A tryptophan sits in a loop of the DUF3617 family protein from Bosea sp. BIWAKO-01, right beside an aspartate and next to a stretch of β-strands. That surface is our target, and the binder is an 80-residue miniprotein that lays two helices against it. Every structure and binding effect described here is computed rather than measured.

The target sequence: MKHLLPAALLALGCQGAQAADRFEPGLWRSSALIDGKTERRTGPRCVTDKEAQTMNGSAASIRGALEASPDWKACSIRDVRADGDSVAFSAVCADAVTTSQTRYQPSSYSGTITVTQPGAPTMTMSIKGERVGSCP

The starting binder: MEEEEENEEERLRRQREEEERELREIAEEMLKAWIREFLENNPGPDEERLRKLLKQFMTFMSNMIKFLRMHFRFFRPRRR

In silico complex, binder last:
């Protein structure tokens, strides 16, 4: 007990929890609520450790991932926030401003996506996710 | 071994195709609601409004799919 495991305890306690503090890898089922009344589901999907790390990163890391993606090259990314269990950002793509806000719990998340375009109705979609198991 | 890897690659490709269909269905439901509300707020013959609606539809669909991918992180990296 005197010298056997001091470093091992420190390493295990510090390193193991950091990668899953917001979005835990695993098998996730998600849904969207459209217009407050129509629900569509997607999944279940295996979210790997690498995929979860993107959403578990800092605001700078999330912004970097968005800007590096070819899908987002035509957009201007704005207002990225990643505070504890919340992630939010906006993107300006053509004449549309889209904003998302998501709150994470250990085995679930919920959030909204809002699209605003000049001269068009503002539309908001609710999203939810729930971890239903380990990946196979 | 190469045969097992190609089976896994084909399985992953089919998963991506199904995921794309699911995300498109979500975006299409939002589009139906958007069109309904747009037409209620813009009555009458309005060709410029219809052209704007079509352009905005393309942007709306693209944005919805991007955000759904970002939040769900269901896609594998592209492979050639």
């Amino acid at each position: 007990m005197k010298h056997l495991l001091p470093a091992a305890l420190l390493a295990l306690g510090c390193q193991g929890a950091q990668a899953a503090d917001r979005f835990e890898p695993g098998l996730w089922r998600s849904s969207a609520l459209i217009d407050g009344k129509t629900e569509r589901r997607t999944g279940p999907r295996c979210v790997t450790d690498k995929e979860a790390q993107t959403m578990n990163g800092s605001a700078a890391s999330i912004r970097g991932a968005l800007e590096a993606s070819p899908d987002w090259k035509a957009c201007s990314i704005r207002d990225v926030r990643a505070d504890g269990d919340s992630v939010a950002f906006s993107a300006v793509c053509a004449d549309a401003v889209t904003t998302s806000q998501t709150r994470y719990q250990p085995s679930s998340y919920s959030g909204t996506i809002t699209v605003t375009q000049p001269g068009a109705p503002t539309m908001t979609m609710s999203i939810k996710g729930e971890r239903v198991g380990s990946c196979p | 071994m190469e045969e097992e890897e190609e089976n896994e690659e084909e399985r992953l490709r089919r998963q991506r195709e199904e995921e794309e269909r699911e995300l498109r269905e979500i975006a299409e439901e939002m589009l139906k609601a958007w069109i309904r509300e747009f037409l209620e707020n813009n009555p009458g013959p309005d060709e410029e409004r219809l052209r704007k609606l079509l352009k905005q539809f393309m942007t709306f669909m693209s944005n919805m799919i991007k955000f759904l991918r970002m939040h769900f992180r269901f896609f594998r990296p592209r492979r050639r």

The binder's first helix runs past target residues R45, T42, R40 and I34. Its second helix reaches the tryptophan, W72, along with target F89 and I113. Each mutant is built on the best design so far, called the reference, and compared with it.

In our computational screen, E19K, I26L, R73G and R76K together are predicted to weaken binding. The mutant has no reliable pose, so only the old contacts can guide us. On the first helix, E19 forms a salt bridge with target R45, and I26 rests on target A32, R40 and M125. R73 and R76 only graze target E51. A lysine facing R45 or a glycine in a helix could each hurt, but the effects can't be separated.

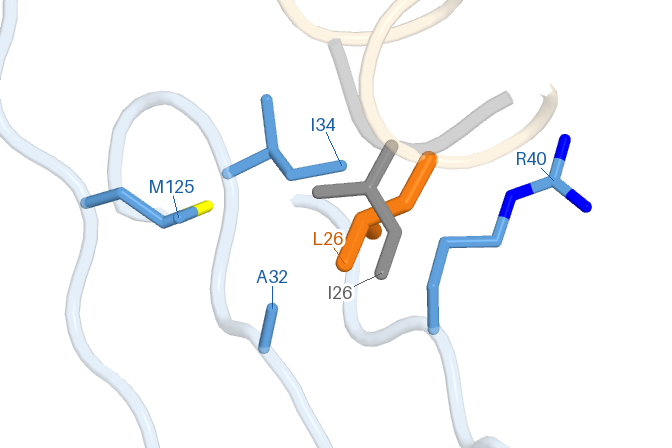
I26L near target A32, I34, R40 and M125, with the old side chain in gray, the new one in orange and target residues in blue. These views use one predicted model apiece and draw its polar contacts as dashes; the text follows the consensus of the predictions, so the two can differ.

Following E29D, the binder is expected to hold the target about as tightly as the reference does. This first-helix glutamate lies against target I34 and pairs with target R40. Aspartate is one carbon shorter but manages both, so the position seems to have some slack in reach. The reference keeps E29.

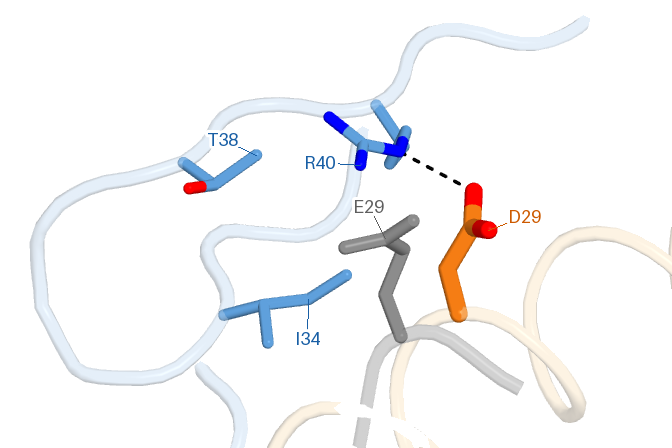
E29D with target I34, T38 and R40.

Next comes R69I, which diminishes predicted binding. From the second helix, R69 makes a salt bridge with target D71, the aspartate beside the tryptophan. Isoleucine has no charge to offer it. The lost pairing is a plausible cause, although the mutant cannot be placed on the target with confidence.

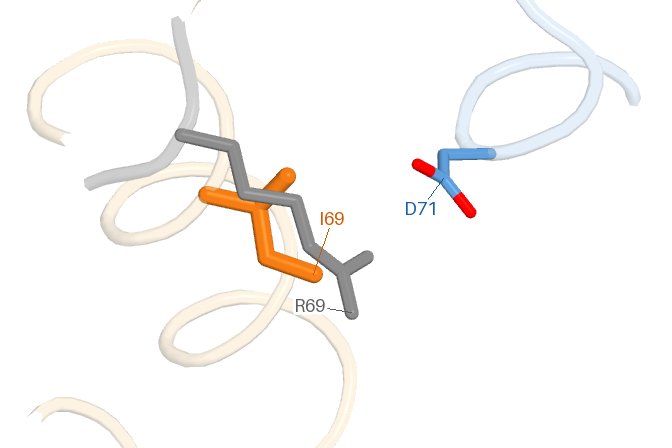
R69I with target D71.

With E29R introduced, the computed affinity falls. Again no dependable pose emerges. Where aspartate preserves the negative charge facing target R40, arginine reverses it, probably turning an attraction into a repulsion.

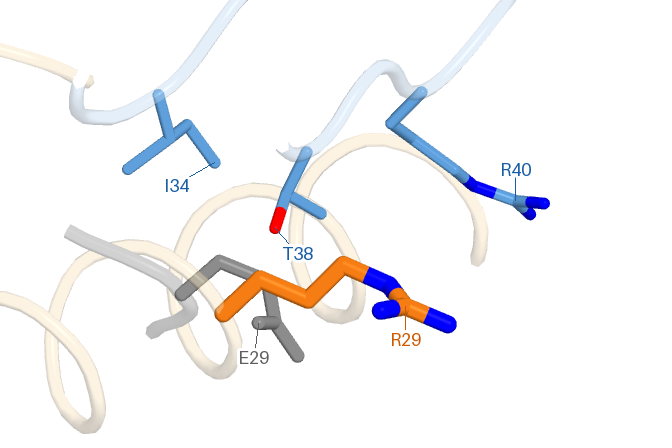
E29R with target I34, T38 and R40.

With E19V in place, predicted binding is stronger than for the reference, and this mutant takes over that role. Valine gives up the salt bridge to target R45 but still leans on that side chain. Binder Q15 now touches R45 too and hydrogen-bonds to the backbone of target C46, while binder E22 loses its hydrogen bond to target T42. The first helix may be settling differently, though these trades don't clearly explain the gain.

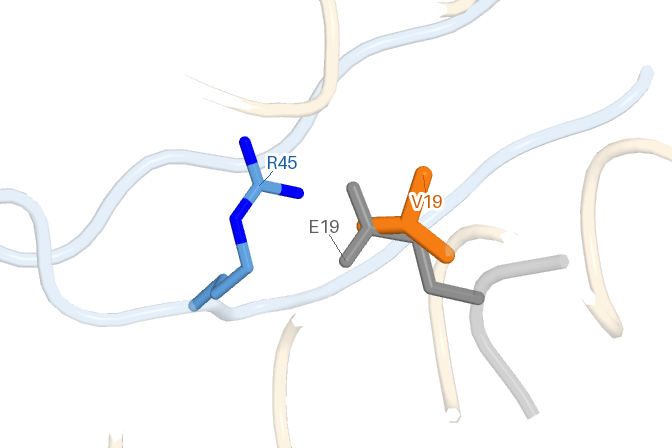
E19V with target R45.

The combination of V19E, M64L, K66L and M70F is predicted to strengthen binding, and it becomes the new reference. Position 19 regains its salt bridge with target R45, and the other mutations lie on the second helix. Binder L64 keeps target M125 but lets go of I113, while binder L66 lies against target D71 as well as W72.

The most visible change is at binder position 70. Methionine there touches only target F89 in the old reference, whereas phenylalanine also reaches target M55, I62 and L66. A broad ring suits such a hydrophobic patch, but no mutation in this group is tested alone, so the credit is shared.

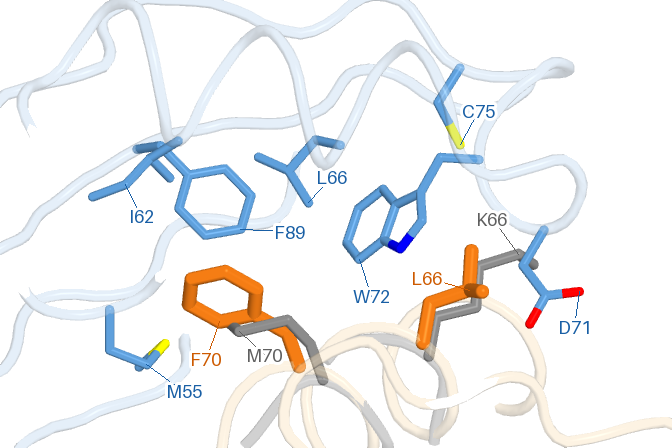
M70F and K66L with target M55, I62, L66, D71, W72 and F89.

Following L23I, E29K, F70L and R73Y, the binder is expected to grip less tightly. Binder K29 puts a positive charge next to target R40, echoing E29R. Leucine at 70 stays in the hydrophobic patch but exchanges target I62 for W72. Binder Y73 rests on target R45, removing a like-charge pairing along with a backbone hydrogen bond, and I23 makes no lasting contact. The charge reversal is a reasonable suspect, though not the only one.

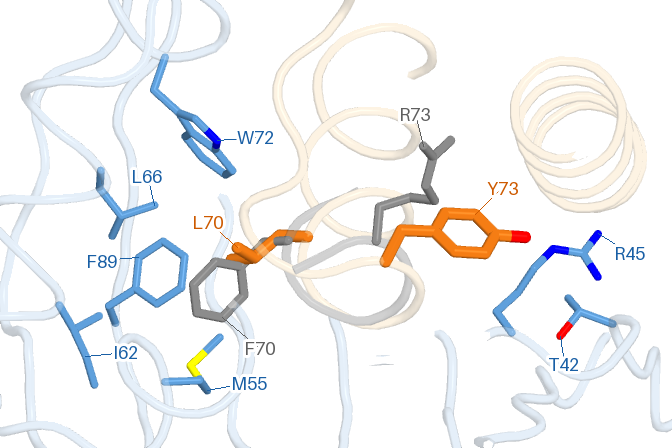
F70L and R73Y with target T42, R45, M55, I62, L66, W72 and F89.

Here the mutation is F67Y, and predicted binding is greatly diminished. F67, on the second helix, nestles among target W72, F89, A91, T98, T99, S100 and I113. Tyrosine hydrogen-bonds to the backbone of A91 and T98 but loses touch with T99 and I113. The likely reading is that a snug pocket takes the extra hydroxyl poorly, and that the new bonds don't repay the cost of burying it.

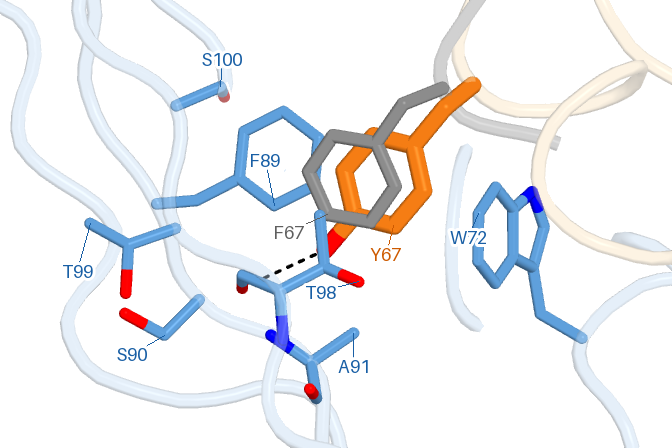
F67Y with target W72, F89, A91, T98, T99 and S100.

With I26L, E29I, A33L and R73I introduced, the computed affinity holds steady, and the reference stays. Binder L26 trades target T42 and M125 for A32, L33 touches target D35 as alanine does, and I73 only brushes target R45. Binder I29 cannot form a salt bridge but still lies against target I34 and R40. That bridge therefore looks dispensable, at least in this company, where gains and losses may cancel.

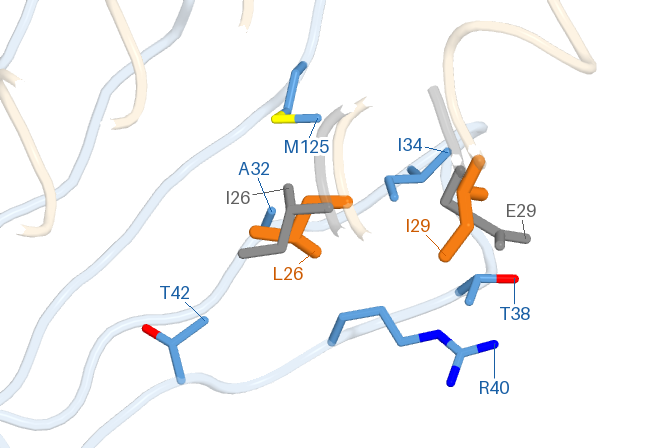
I26L and E29I with target A32, I34, T38, R40, T42 and M125.

With E29Q, Q56R, F60W and F72L in place, modelled binding is weaker than for the reference. Binder Q29 hydrogen-bonds to target R40, and binder R56 gains a salt bridge with target D95. Meanwhile, the second helix loses some packing: W60 keeps target V115 but not M123, and L72 keeps target S30 and I127 but not T42. The poorer fit may outweigh the new charge pair, but no single mutation can be blamed.

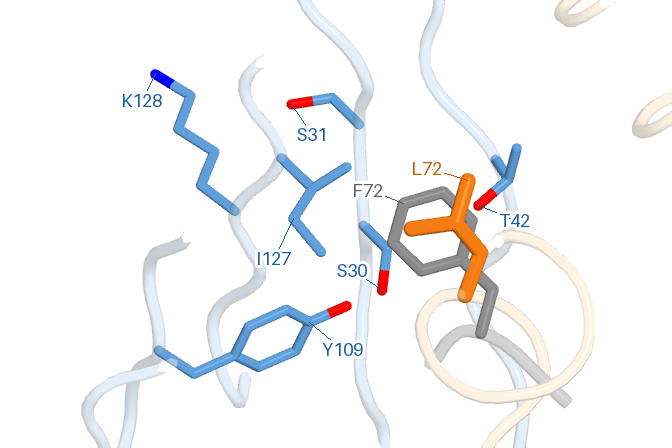
F72L with target S30, S31, T42, Y109 and I127.

In our screen, H71L is predicted to weaken binding. This second-helix histidine does a double job, lying against target I113 and I127 while hydrogen-bonding to target S100. Leucine keeps the hydrophobic contacts but loses S100, and the backbone hydrogen bond from this position to target Y109 goes too. The spot appears to favor a side chain that can both pack and satisfy a hydroxyl.

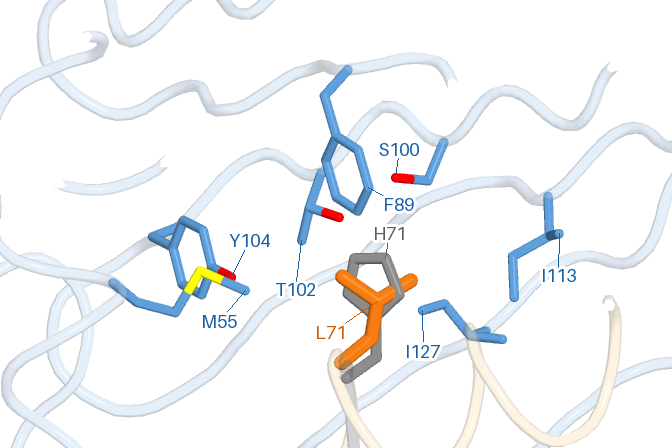
H71L with target S100, T102, I113 and I127.

Following E19A, E22Y, N42Q and F72Y, the binder is expected to bind far less tightly. Binder A19 no longer reaches target R45, and Q42, in a binder loop, makes no stable contact. Bulky Y22 spreads over target S31, R40, R41 and T42, while binder I26 and M30 both come away from target M125. Binder Y72 swaps target T42 and I127 for Y109. Since valine does well at 19, the missing salt bridge alone is an unlikely explanation, and disturbed packing may matter more.

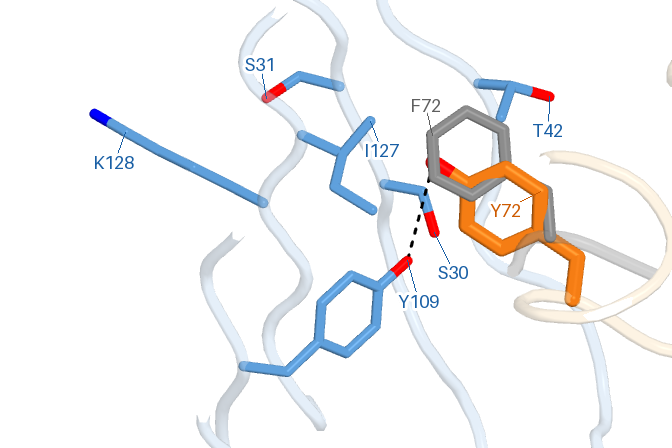
F72Y with target S30, S31, T42, Y109 and I127.

Now consider W34Y, which reduces predicted binding. The binder's W34, on the first helix, covers target A120, P121 and M123. Tyrosine touches the same residues and adds a hydrogen bond to target Q117, so the contacts offer no obvious reason for the drop. Perhaps the larger indole simply covers this nonpolar surface better.

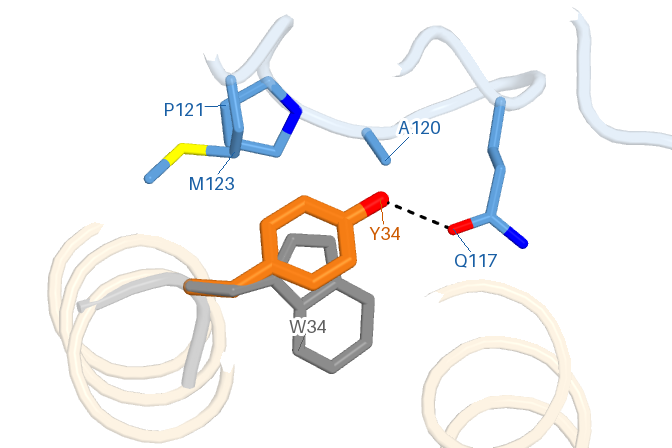
W34Y with target Q117, A120, P121 and M123.

With F75S introduced, the computed affinity drops. F75 sits in the binder's tail, just past the second helix, and rests on T54, A65 and L66 in the target's helices. Serine abandons that patch and hydrogen-bonds to target R45 instead. Although it is in a loop, the phenylalanine seems to be an anchor that a small polar group can't replace.

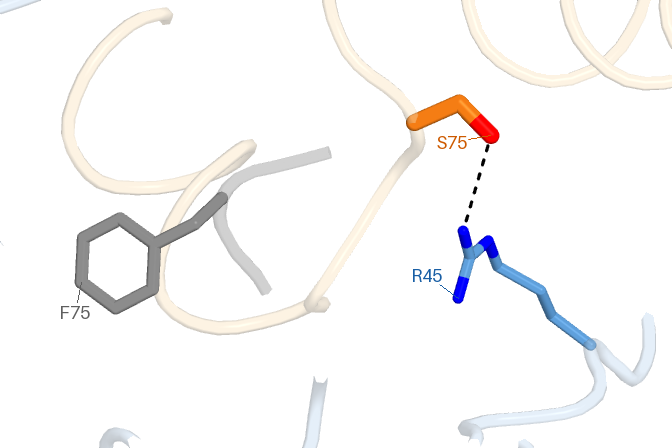
F75S with target R45, showing the old binder laid onto the new pose.

With F67L in place, predicted binding is much weaker than for the reference. Leucine still meets target W72, T98 and I113, but it falls short of F89, A91, T99 and S100. Neighboring binder H71 also stops packing against S100. Taken with F67Y, this suggests a pocket closely matched to phenylalanine, which leucine underfills and tyrosine strains.

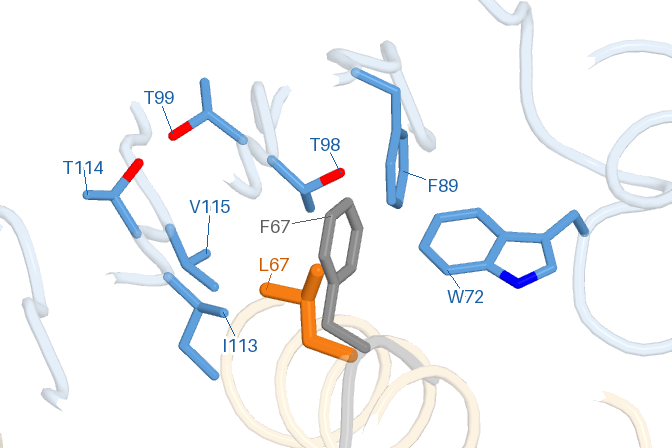
F67L with target W72, F89, T98, T99 and I113.

The screen predicts that L68G weakens binding sharply. Binder L68 makes only glancing contact with target I113 and M125, and glycine makes none that lasts, which seems too little to explain so large a loss. Glycine is a poor helix former, however, and here it sits directly beside F67. It may loosen the second helix or remove packing that supports the binder's own fold.

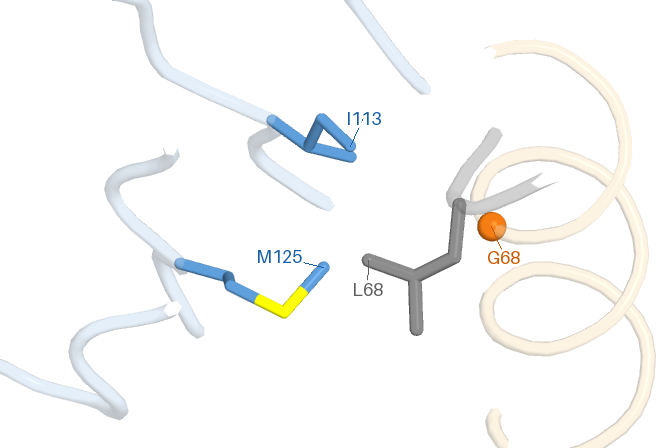
L68G with target I113 and M125.

Following L66R, F67Y, R73E and F75T, the binder is expected to hold on far more weakly. No trustworthy pose is available. The mutant removes the leucine that lies on target D71 and W72, reverses a charge near target R45, and takes away the tail's ring at 75. It also repeats F67Y, which is very costly by itself, so we learn little about the other mutations.

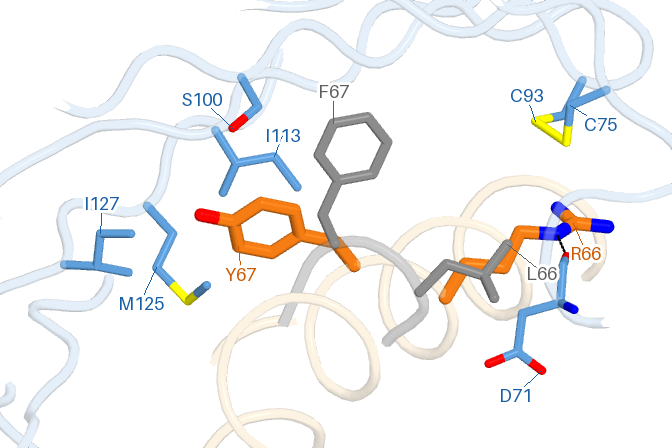
F67Y and L66R with target D71, C75, C93, S100, I113, M125 and I127.

Here we examine A33T, which enhances predicted binding and becomes the reference. Alanine at this first-helix position merely touches target D35. Threonine keeps that contact, hydrogen-bonds to D35 and also reaches target M123. With both a hydroxyl and a methyl group, it plausibly suits a spot between an acid and a hydrophobic side chain. More distant changes may contribute, including a new salt bridge from binder R78 to target D71.

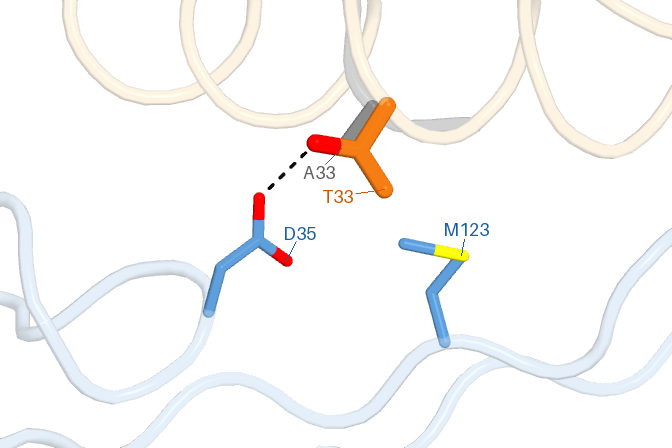
A33T with target D35 and M123.

With Q56K introduced, the computed affinity is essentially unchanged, so the reference keeps Q56. On the second helix, lysine preserves the hydrogen bonds to target Q117 and the P118 backbone, and it adds a salt bridge with target D95. Elsewhere, the bridge from binder R78 to target D71 disappears. The two may offset each other, or such surface charge pairs may be worth little in water.

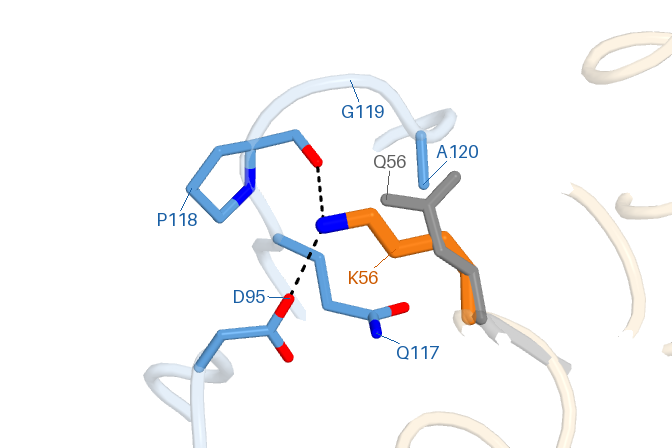
Q56K with target D95, Q117, P118, G119 and A120.

The best design overall carries A33T, M64L, K66L and M70F, with position 19 back at its original glutamate. It is predicted to bind far better than the starting binder, and its modelled interface is a confident one.

The final binder: MEEEEENEEERLRRQREEEERELREIAEEMLKTWIREFLENNPGPDEERLRKLLKQFMTFMSNLILFLRFHFRFFRPRRR

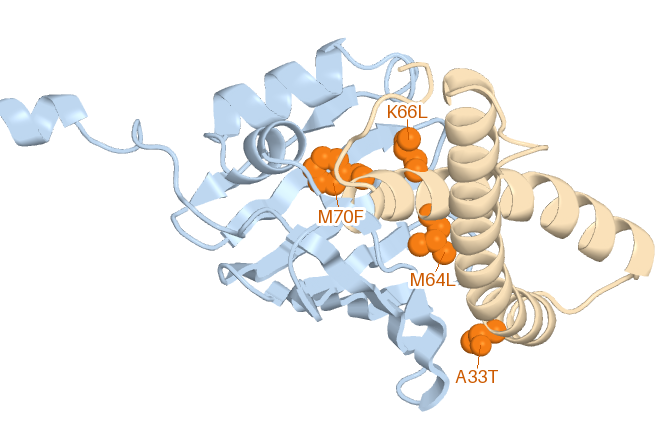
The whole final complex, with the target in pale blue, the binder in pale orange and the side chains that differ from the start as orange spheres.

So what does this target want? The predictions favor well-fitted rings along the binder's second helix. Phenylalanine at 67, in the pocket by target W72 and F89, is the clearest preference. Histidine suits position 71, where it can pack and hydrogen-bond to target S100, and leucine at 68 seems to support the arrangement. Phenylalanine at 70 and leucines at 64 and 66 are favored as a group, while the case for keeping binder F60 and F72 rests on combined mutants.

Around that core, the predictions favor tryptophan at 34 over target P121, phenylalanine at 75 against the target's helices, arginine at 69 opposite target D71, and threonine at 33 beside target D35. Binder positions 19 and 56 are more forgiving, and either acid works at 29. They disfavor a positive charge facing target R40, glycine in the second helix at 68, and smaller or more polar replacements for the anchoring rings, even when the replacement brings a new hydrogen bond.